The surface covered by this nanobody is a patch of short helices and adjoining loops on a CoA-binding domain-containing protein from Bacillota, mixing polar, charged and hydrophobic side chains.

Target sequence: MTIKDALAEKVWAVIGATHKTDKFGYKIYKCLKEHGYEVYPVNPNVESIDGDTCYPSLSALPVVPSVVDFVVPEAAGLAAIDECKQLGIKMIWLQPGADKPAVLAKAQEVGLDYIQDCVLVQLP

Starting nanobody: QVQLVESGGGLVQPRGSLRLSCAASGFTFSKYGMSWYRQAPGKEREMVSTIIANGKYRNYSDSVKGRFTISRDNAKNTVYLHMNSLKPEDTAVYYCNAIAAGLFPWGQGTQVTVSS

This is the structural model for those sequences.
């Protein structure tokens, strides 16, 4: 799977999205939204972002996303990979800092396709 | 306290059917995606089927796809597994839990035995 393949998918989730406007989780969420993607923010500690509902987990979403963007520490990333596998999500996007070796190893082990790149670079 | 109580298992003939139920209490059931898991003797527990919190999306392991159907009733805090075309390899103890394996304490499970 390529960067082009991921960016062609309409429905995304951002794990680690936040209402704190100076954080990458906010910037990535807003970037995807402003580029016309159907994007769902996921963060168990956030109820809303700019008036949009933020969901506690991928399984709480009203749909299953095609691409899941990871903007979280290693432990949360490892747990989210299990959730992706069970939901049949096949493509994940690992932002810089979310792509720790253990996360990569687990994604490979469970058969997820992954991209190591930054959405802010790819969607100017 | 969180409780998950599985029921509906039994002894059935090959190609038979069963309906399993999982009654949930002690948490806000409608906020959690749920899965059915099974464990055969000497095997690790494996995911069988998954349903998201609002019930609009379901996923199945390849071994049961086309034969099993997961459903939920959020008003009754219950998740179901309708099992058709049963095979001897479906023999296992069946458990329910939240998606991402074992968020809640496991119940006792319900035994499904398909005679050969």
């Amino acid at each position: 799977m390529t960067i082009k393949d991921a960016l062609a998918e309409k429905v995304w989730a951002v794990i680690g999205a936040t209402h704190k406007t100076d954080k990458f989780g906010y910037k990535i969420y807003k970037c995807l939204k402003e580029h016309g993607y159907e994007v769902y923010p996921v963060n168990p500690n956030v109820e809303s972002i700019d008036g949009d509902t933020c969901y506690p987990s991928l399984s709480a979403l009203p749909v299953v996303p095609s691409v899941v963007d990871f903007v979280v520490p290693e432990a949360a990333g490892l747990a989210a990979i299990d959730e992706c596998k069970q939901l049949g999500i096949k493509m994940i996007w690992l932002q810089p800092g979310a792509d720790k070796p253990a996360v990569l190893a687990k994604a490979q082990e469970v058969g997820l396709d992954y991209i190591q790149d930054c959405v802010l670079v790819q969607l100017p | 306290q969180v409780q998950l109580v599985e029921s509906g298992g039994g002894l059935v003939q090959p190609r038979g059917s069963l309906r399993l139920s999982c009654a949930a209490s002690g948490f806000t059931f409608s906020k959690y995606g749920m899965s059915w898991y099974r464990q055969a003797p000497g095997k690790e527990r494996e995911m069988v089927s998954t349903i998201i919190a609002n019930g609009k999306y379901r996923n199945y392991s390849d071994s049961v796809k086309g034969r099993f159907t997961i459903s939920r009733d959020n008003a009754k805090n219950t998740v179901y597994l309708h099992m058709n075309s049963l095979k001897p390899e479906d023999t296992a103890v069946y458990y329910c839990n939240a998606i991402a394996a074992g968020l809640f304490p496991w119940g006792q499970g319900t035994q499904v035995t398909v005679s050969s």

Residues are numbered sequentially along each chain, not by an antibody scheme. All structures and binding outcomes here are predictions, with no measurements behind them. Each round mutated the template, meaning the best design up to that point.

## Round 1

Note on p.Ile52Pro + p.Ile99Thr: predicted affinity fell sharply, and no reliable complex emerged. Both isoleucines had rested against target Ser59, and Ile99 in CDR3 also against target Glu83 and Gln86. Proline constrains the backbone and threonine is more polar, so either may have spoiled this packing.

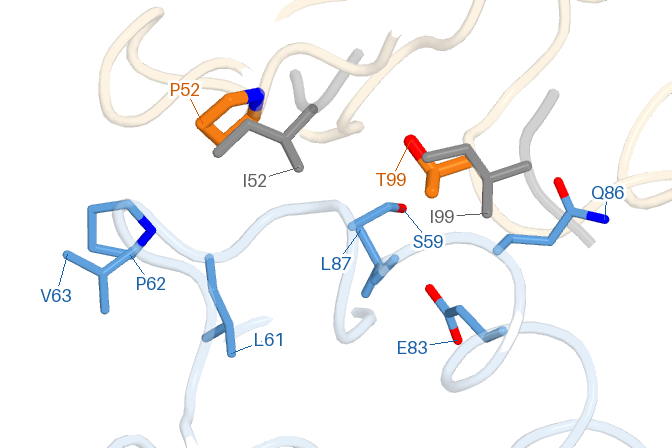
Mutations p.Ile52Pro + p.Ile99Thr near target Ser59, Glu83 and Gln86, with old side chains gray, new ones orange and target residues blue. Throughout, dashed lines are the polar contacts of just the one model drawn; the text follows the consensus of the predictions, so the two can differ.

## Round 2

The binder carrying p.Gly33Pro + p.Asn54Gly + p.Tyr57Arg was predicted to bind far worse than the template, with no dependable placement. Gly33 in CDR1 had hydrogen-bonded through its backbone to target Ser59. In CDR2, Asn54 and Tyr57 had bonded to the target backbone at Pro62 and Leu87, respectively. Proline lacks a backbone NH and glycine a side chain, so several bonds were probably at risk.

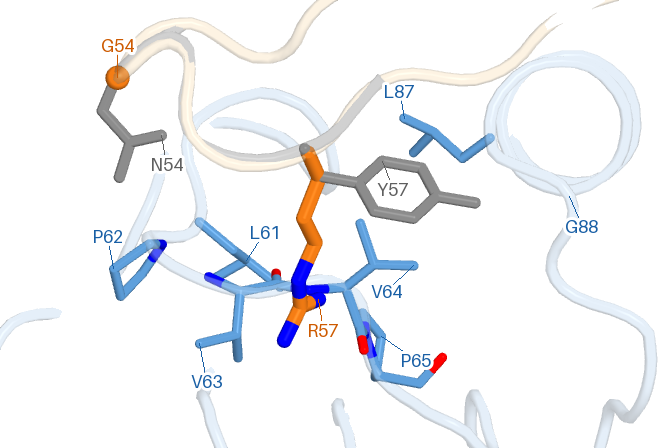
Mutations p.Asn54Gly + p.Tyr57Arg, overlaid on the template's pose, near target Pro62, Val64 and Leu87.

## Round 3

Modelling suggested that p.Ser35Gly + p.Asn59Asp severely hindered recognition, leaving the binding mode unresolved. Binder Ser35 had hydrogen-bonded to target Gln86, and binder Asn59 to that residue's backbone. Glycine has no hydroxyl, and aspartate cannot ordinarily donate a bond to a carbonyl.

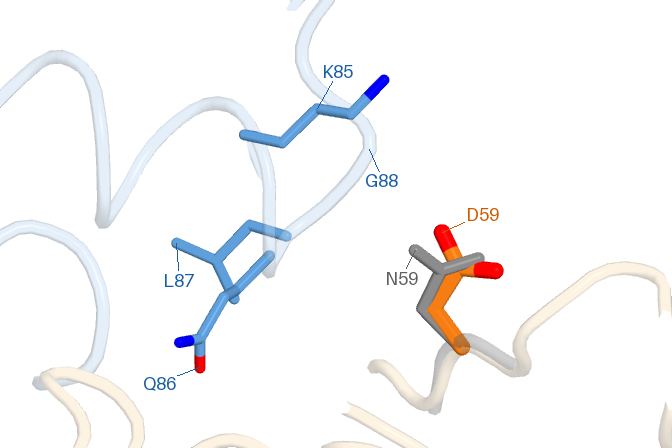
Mutation p.Asn59Asp, overlaid on the template's pose, beside target Gln86 and Leu87.

## Round 4

Within the binder, p.Ile99Val + p.Ala101Gly + p.Phe104Leu greatly increased predicted affinity, and this variant became the template. All three mutations shrank CDR3 side chains. Val99 kept isoleucine's contacts with target Ser59, Glu83 and Gln86, position 101 still only grazed Gln86, and position 104 stayed off the target. Binder Thr50 newly met Gln86. A slimmer loop may have seated better, but no single mutation can be credited.

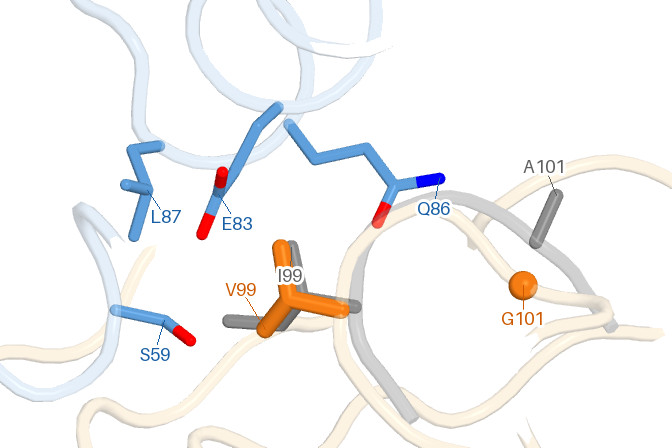
Mutations p.Ile99Val + p.Ala101Gly near target Ser59, Glu83 and Gln86.

## Round 5

For p.Lys56Arg + p.Arg58Thr + p.Leu104Phe, computed affinity dropped steeply. None of these positions consistently touched the target before or after, so direct contacts do not explain the result. Elsewhere, binder Ser35 and Tyr37 lost contacts with target Gln86, and Ile52 with target Ser59, although Val99 gained a backbone bond to Ser59.

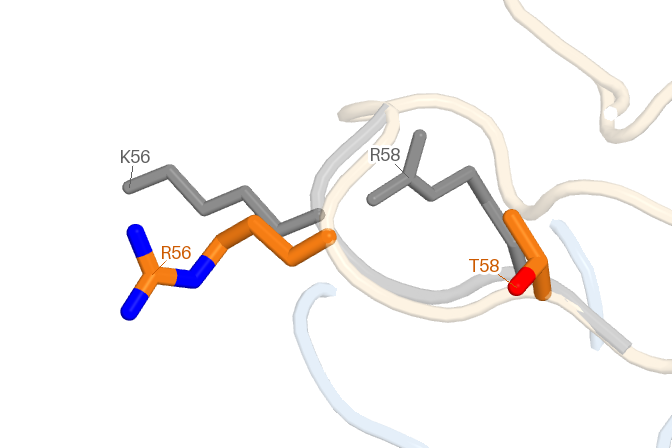
Mutations p.Lys56Arg + p.Arg58Thr, with no target residue near enough to draw.

## Round 6

With p.Gly33Phe + p.Tyr57Lys + p.Ala100Gly, the binder greatly underperformed the template in predicted binding and found no credible pose. Phenylalanine may have crowded the backbone's approach to target Ser59. Lysine removed the ring that had lain on target Val64, and glycine removed the methyl from a residue nestled against target Asp82 and Glu83.

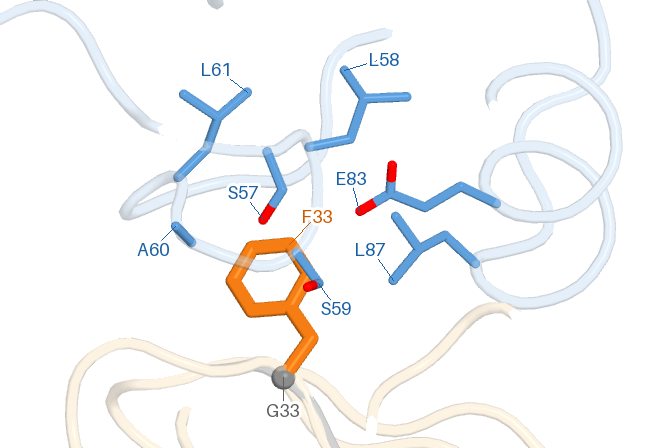
Mutation p.Gly33Phe, overlaid on the template's pose, near target Ser59 and Ala60.

## Round 7

The model indicated that p.Lys31Glu + p.Tyr57Lys + p.Gly101Ala badly impaired recognition, yielding no trustworthy complex. Binder Lys31 and Gly101 had only brushed target Ala60 and Gln86, respectively. Losing Tyr57, with its Val64 packing and Leu87 backbone bond, is the more obvious suspect, though the charge reversal or stiffer CDR3 could have contributed.

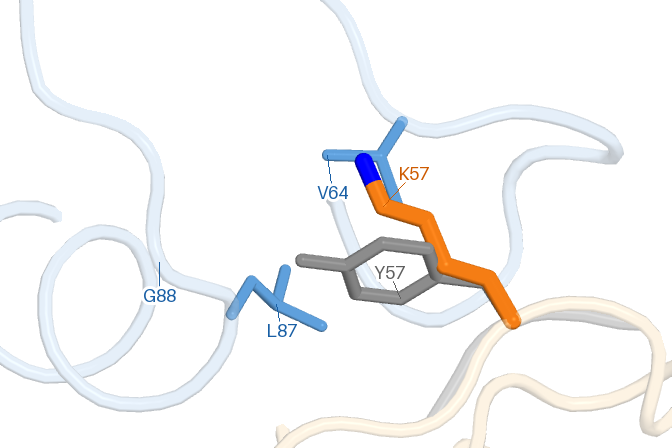
Mutation p.Tyr57Lys, overlaid on the template's pose, beside target Val64 and Leu87.

## Round 8

The p.Gly33Phe + p.Asn59Thr change greatly decreased predicted affinity, and placement was again uncertain. Besides the added bulk at position 33, threonine may have been too short to replace binder Asn59, which had reached the backbone of target Gln86 while leaning on Leu87.

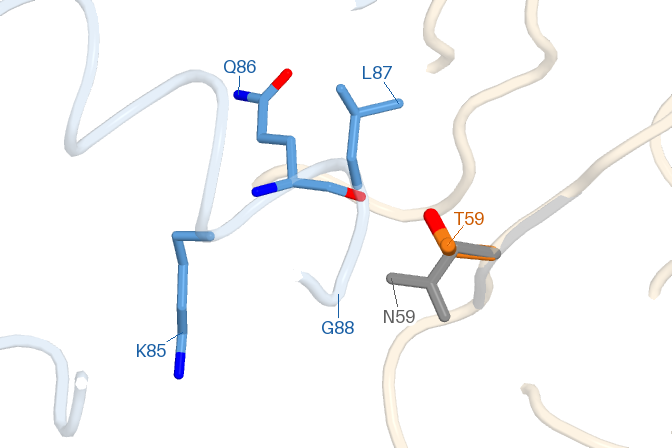
Mutation p.Asn59Thr, overlaid on the template's pose, near target Gln86 and Leu87.

## Round 9

As for p.Ala100Ile + p.Gly101Met, predicted binding weakened greatly. Ile100 merely skimmed target Glu83, giving up alanine's packing and its backbone bond to target Gln86. Met101 reached target Ala76, binder Tyr32 met target Pro56, and Val99 bonded to target Ser59, but Ser35 and Tyr37 lost contacts with Gln86. The bulkier loop apparently traded central contacts for peripheral ones.

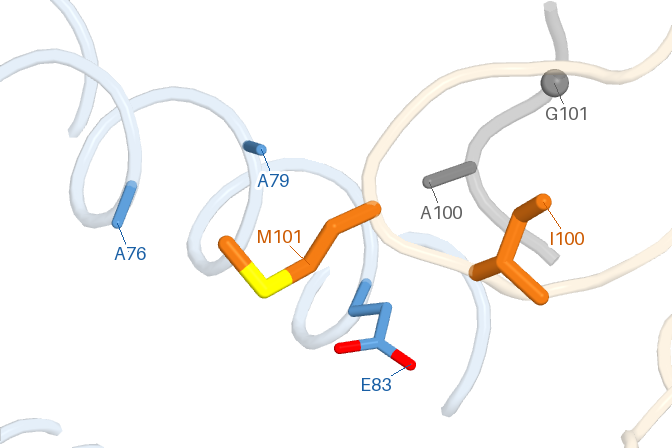
Mutations p.Ala100Ile + p.Gly101Met near target Ala76, Ala79 and Glu83, with the earlier binder overlaid on the variant's pose.

## Round 10

The binder bearing p.Lys56Arg + p.Gly102Tyr outperformed the template in predicted binding and replaced it. Gly102 had made no lasting contact, whereas Tyr102 lay against target Ser57 and Glu83. Binder Thr50 lost its packing with Gln86, and Ala100 with Glu83. Position 56 remained clear of the target, so the broad tyrosine ring is the likelier source of the gain, though it was not tested alone.

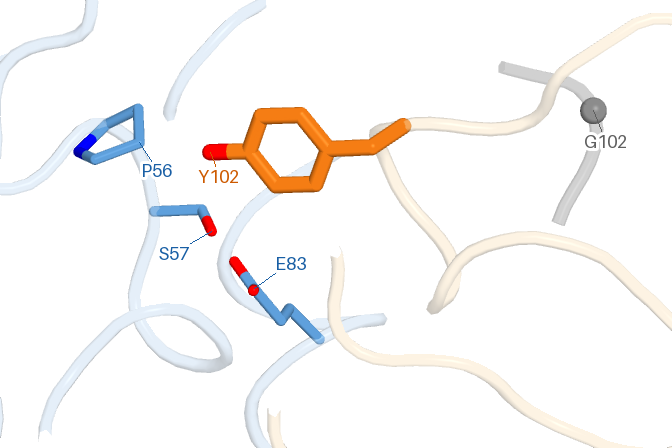
Mutation p.Gly102Tyr near target Pro56, Ser57 and Glu83, with the earlier binder overlaid on the variant's pose.

## Round 11

Calculations suggested that p.Thr50Asp + p.Ile52Asp + p.Asn59His strongly hindered recognition, with no convincing pose. Binder Thr50 had lightly touched target Gln86 and Leu87, while Ile52 had covered target Ser59. Burying carboxylates there would probably be costly, and histidine may not have reproduced asparagine's bond to the Gln86 backbone.

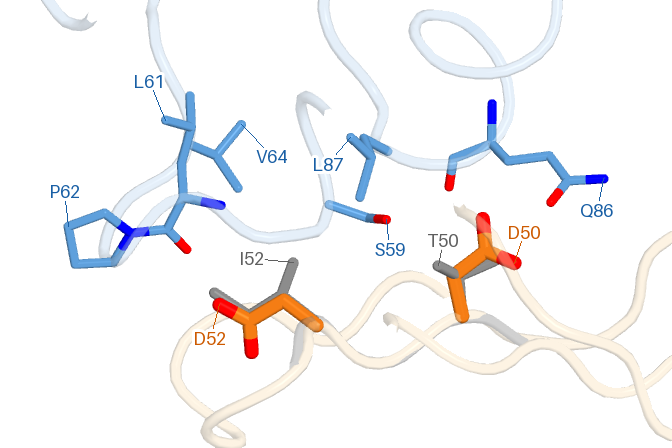
Mutations p.Thr50Asp + p.Ile52Asp, overlaid on the template's pose, near target Ser59, Gln86 and Leu87.

## Round 12

Introducing p.Lys31Arg + p.Gly33Met cut predicted affinity drastically and left the complex undefined. Arginine preserved the charge at a position that scarcely met target Ala60. Methionine seems the likelier problem, adding a long side chain where the binder's backbone had bonded to target Ser59.

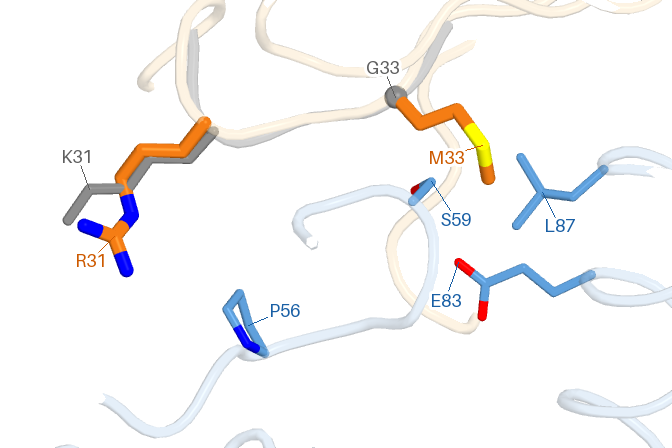
Mutations p.Lys31Arg + p.Gly33Met, overlaid on the template's pose, near target Pro56 and Ser59.

## Round 13

Note on p.Gly33Ser + p.Tyr57Ile + p.Ala100Tyr: expected affinity was far lower, with no reliable docking. Isoleucine lacks the hydroxyl that probably linked Tyr57 to the target's Leu87 backbone, and tyrosine may have overfilled Ala100's space against target Asp82 and Gln86. Whether position 33 could tolerate even serine remained unclear.

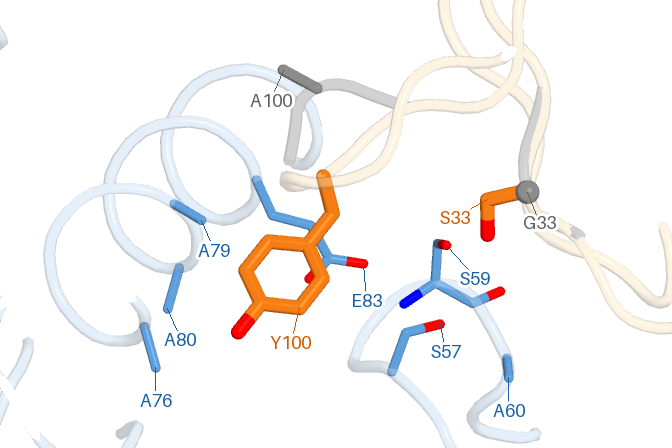
Mutations p.Gly33Ser + p.Ala100Tyr, overlaid on the template's pose, near target Ser59, Ala79 and Glu83.

## Round 14

The binder carrying p.Val99Ile + p.Gly101Ala + p.Tyr102Gly fell far short of the template in modelled binding. These reversions removed tyrosine's contacts with target Ser57 and Glu83. Ile99 kept valine's partners and Ala101 only grazed the target, yet Tyr37's packing and Ala100's backbone bond to target Gln86 disappeared. This supported the template's CDR3 as a combination.

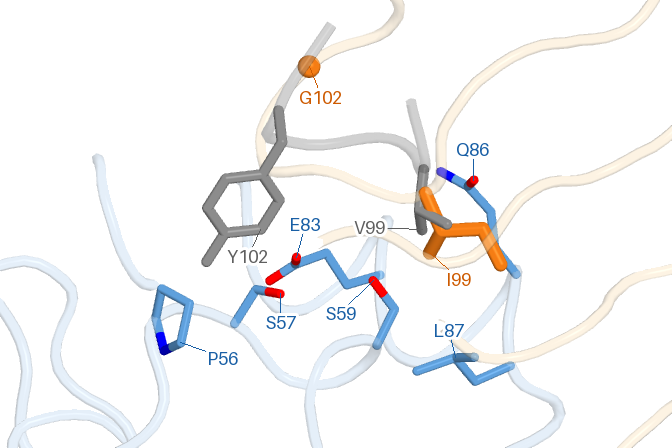
Mutations p.Val99Ile + p.Tyr102Gly near target Ser57, Ser59, Glu83 and Gln86.

## Round 15

The model suggested that p.Tyr57Trp + p.Tyr102Thr greatly hampered recognition. Trp57 covered target Val64 and Leu87 but lost the hydrogen bond to Leu87, while Thr102 no longer reached Ser57 or Glu83. Binder Tyr37 and Asn59 also lost contacts with target Gln86, and Ile52 with target Ser59. An aromatic ring at 57 was apparently not enough to hold the interface together.

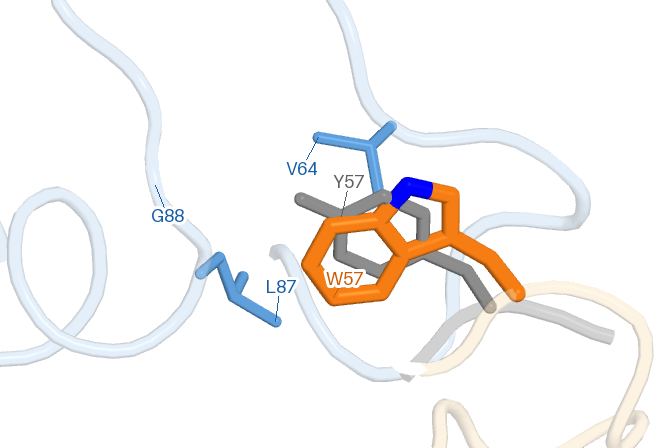
Mutation p.Tyr57Trp beside target Val64, Leu87 and Gly88.

## Round 16

Within the binder, p.Ala53His + p.Tyr57Asn + p.Gly101Phe sharply decreased predicted affinity, and no pose could be trusted. Ala53 had bonded backbone to backbone with target Ser59, a close approach that histidine might disturb. Asparagine probably lacked Tyr57's reach, and phenylalanine added bulk where glycine had just brushed target Ala79.

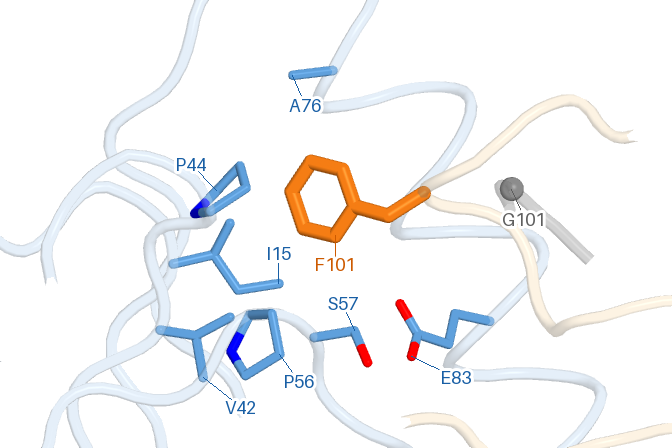
Mutation p.Gly101Phe near target Pro56, Ser57, Ala76 and Glu83.

## Round 17

For p.Tyr57Lys + p.Val99Ile + p.Ala100Pro, computed affinity was much weaker. Lys57 still touched target Val64 but lost the Leu87 bond, and Ile99 kept valine's partners. Pro100, lacking a backbone NH, rested on target Glu83 without bonding to Gln86. Binder Gly101 and Thr50 picked up Gln86 contacts, apparently too little to offset those lost by Ser35, Tyr37 and Met47.

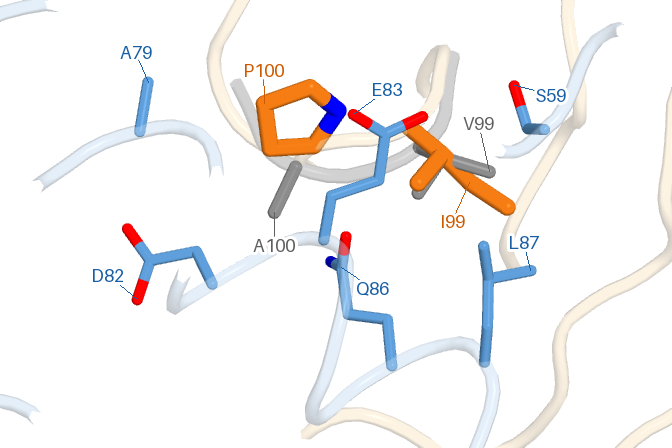
Mutations p.Val99Ile + p.Ala100Pro near target Asp82, Glu83 and Gln86.

## What the predictions favor

The best design came from round 10 and carried p.Lys56Arg + p.Ile99Val + p.Ala101Gly + p.Gly102Tyr + p.Phe104Leu. It was predicted to bind far better than the starting nanobody, with a confidently modelled interface.

Final sequence: QVQLVESGGGLVQPRGSLRLSCAASGFTFSKYGMSWYRQAPGKEREMVSTIIANGRYRNYSDSVKGRFTISRDNAKNTVYLHMNSLKPEDTAVYYCNAVAGYLLPWGQGTQVTVSS

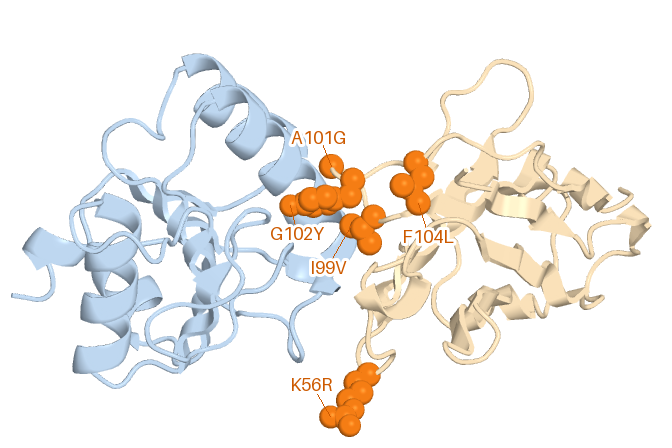
The whole final complex, with the target pale blue, the binder pale orange and side chains that differ from the start as orange spheres.

The predictions favor enclosing target Gln86 with hydrogen bonds from binder Ser35, Tyr37, Asn59 and the Ala100 backbone, plus hydrophobic packing from Met47 and Val99. Every poorer variant that retained a pose lost Tyr37's packing there. Around target Ser59, they favor small Gly33 and Ala53, whose backbones bond to it, with aliphatic Ile52 alongside. Asn54 and Tyr57 supply polar groups for the target backbone at Pro62 and Leu87, and the tyrosine also covers Val64.

In CDR3, the preferred pattern is compact residues at 99 to 101, followed by a tyrosine against target Ser57 and Glu83. The changes to avoid appear to be bulk at binder positions 33, 53, 100 and 101, acidic residues at 50, 52 and 59, and replacement of Tyr57. Because mutations always came in groups, these preferences for individual positions remain inferences.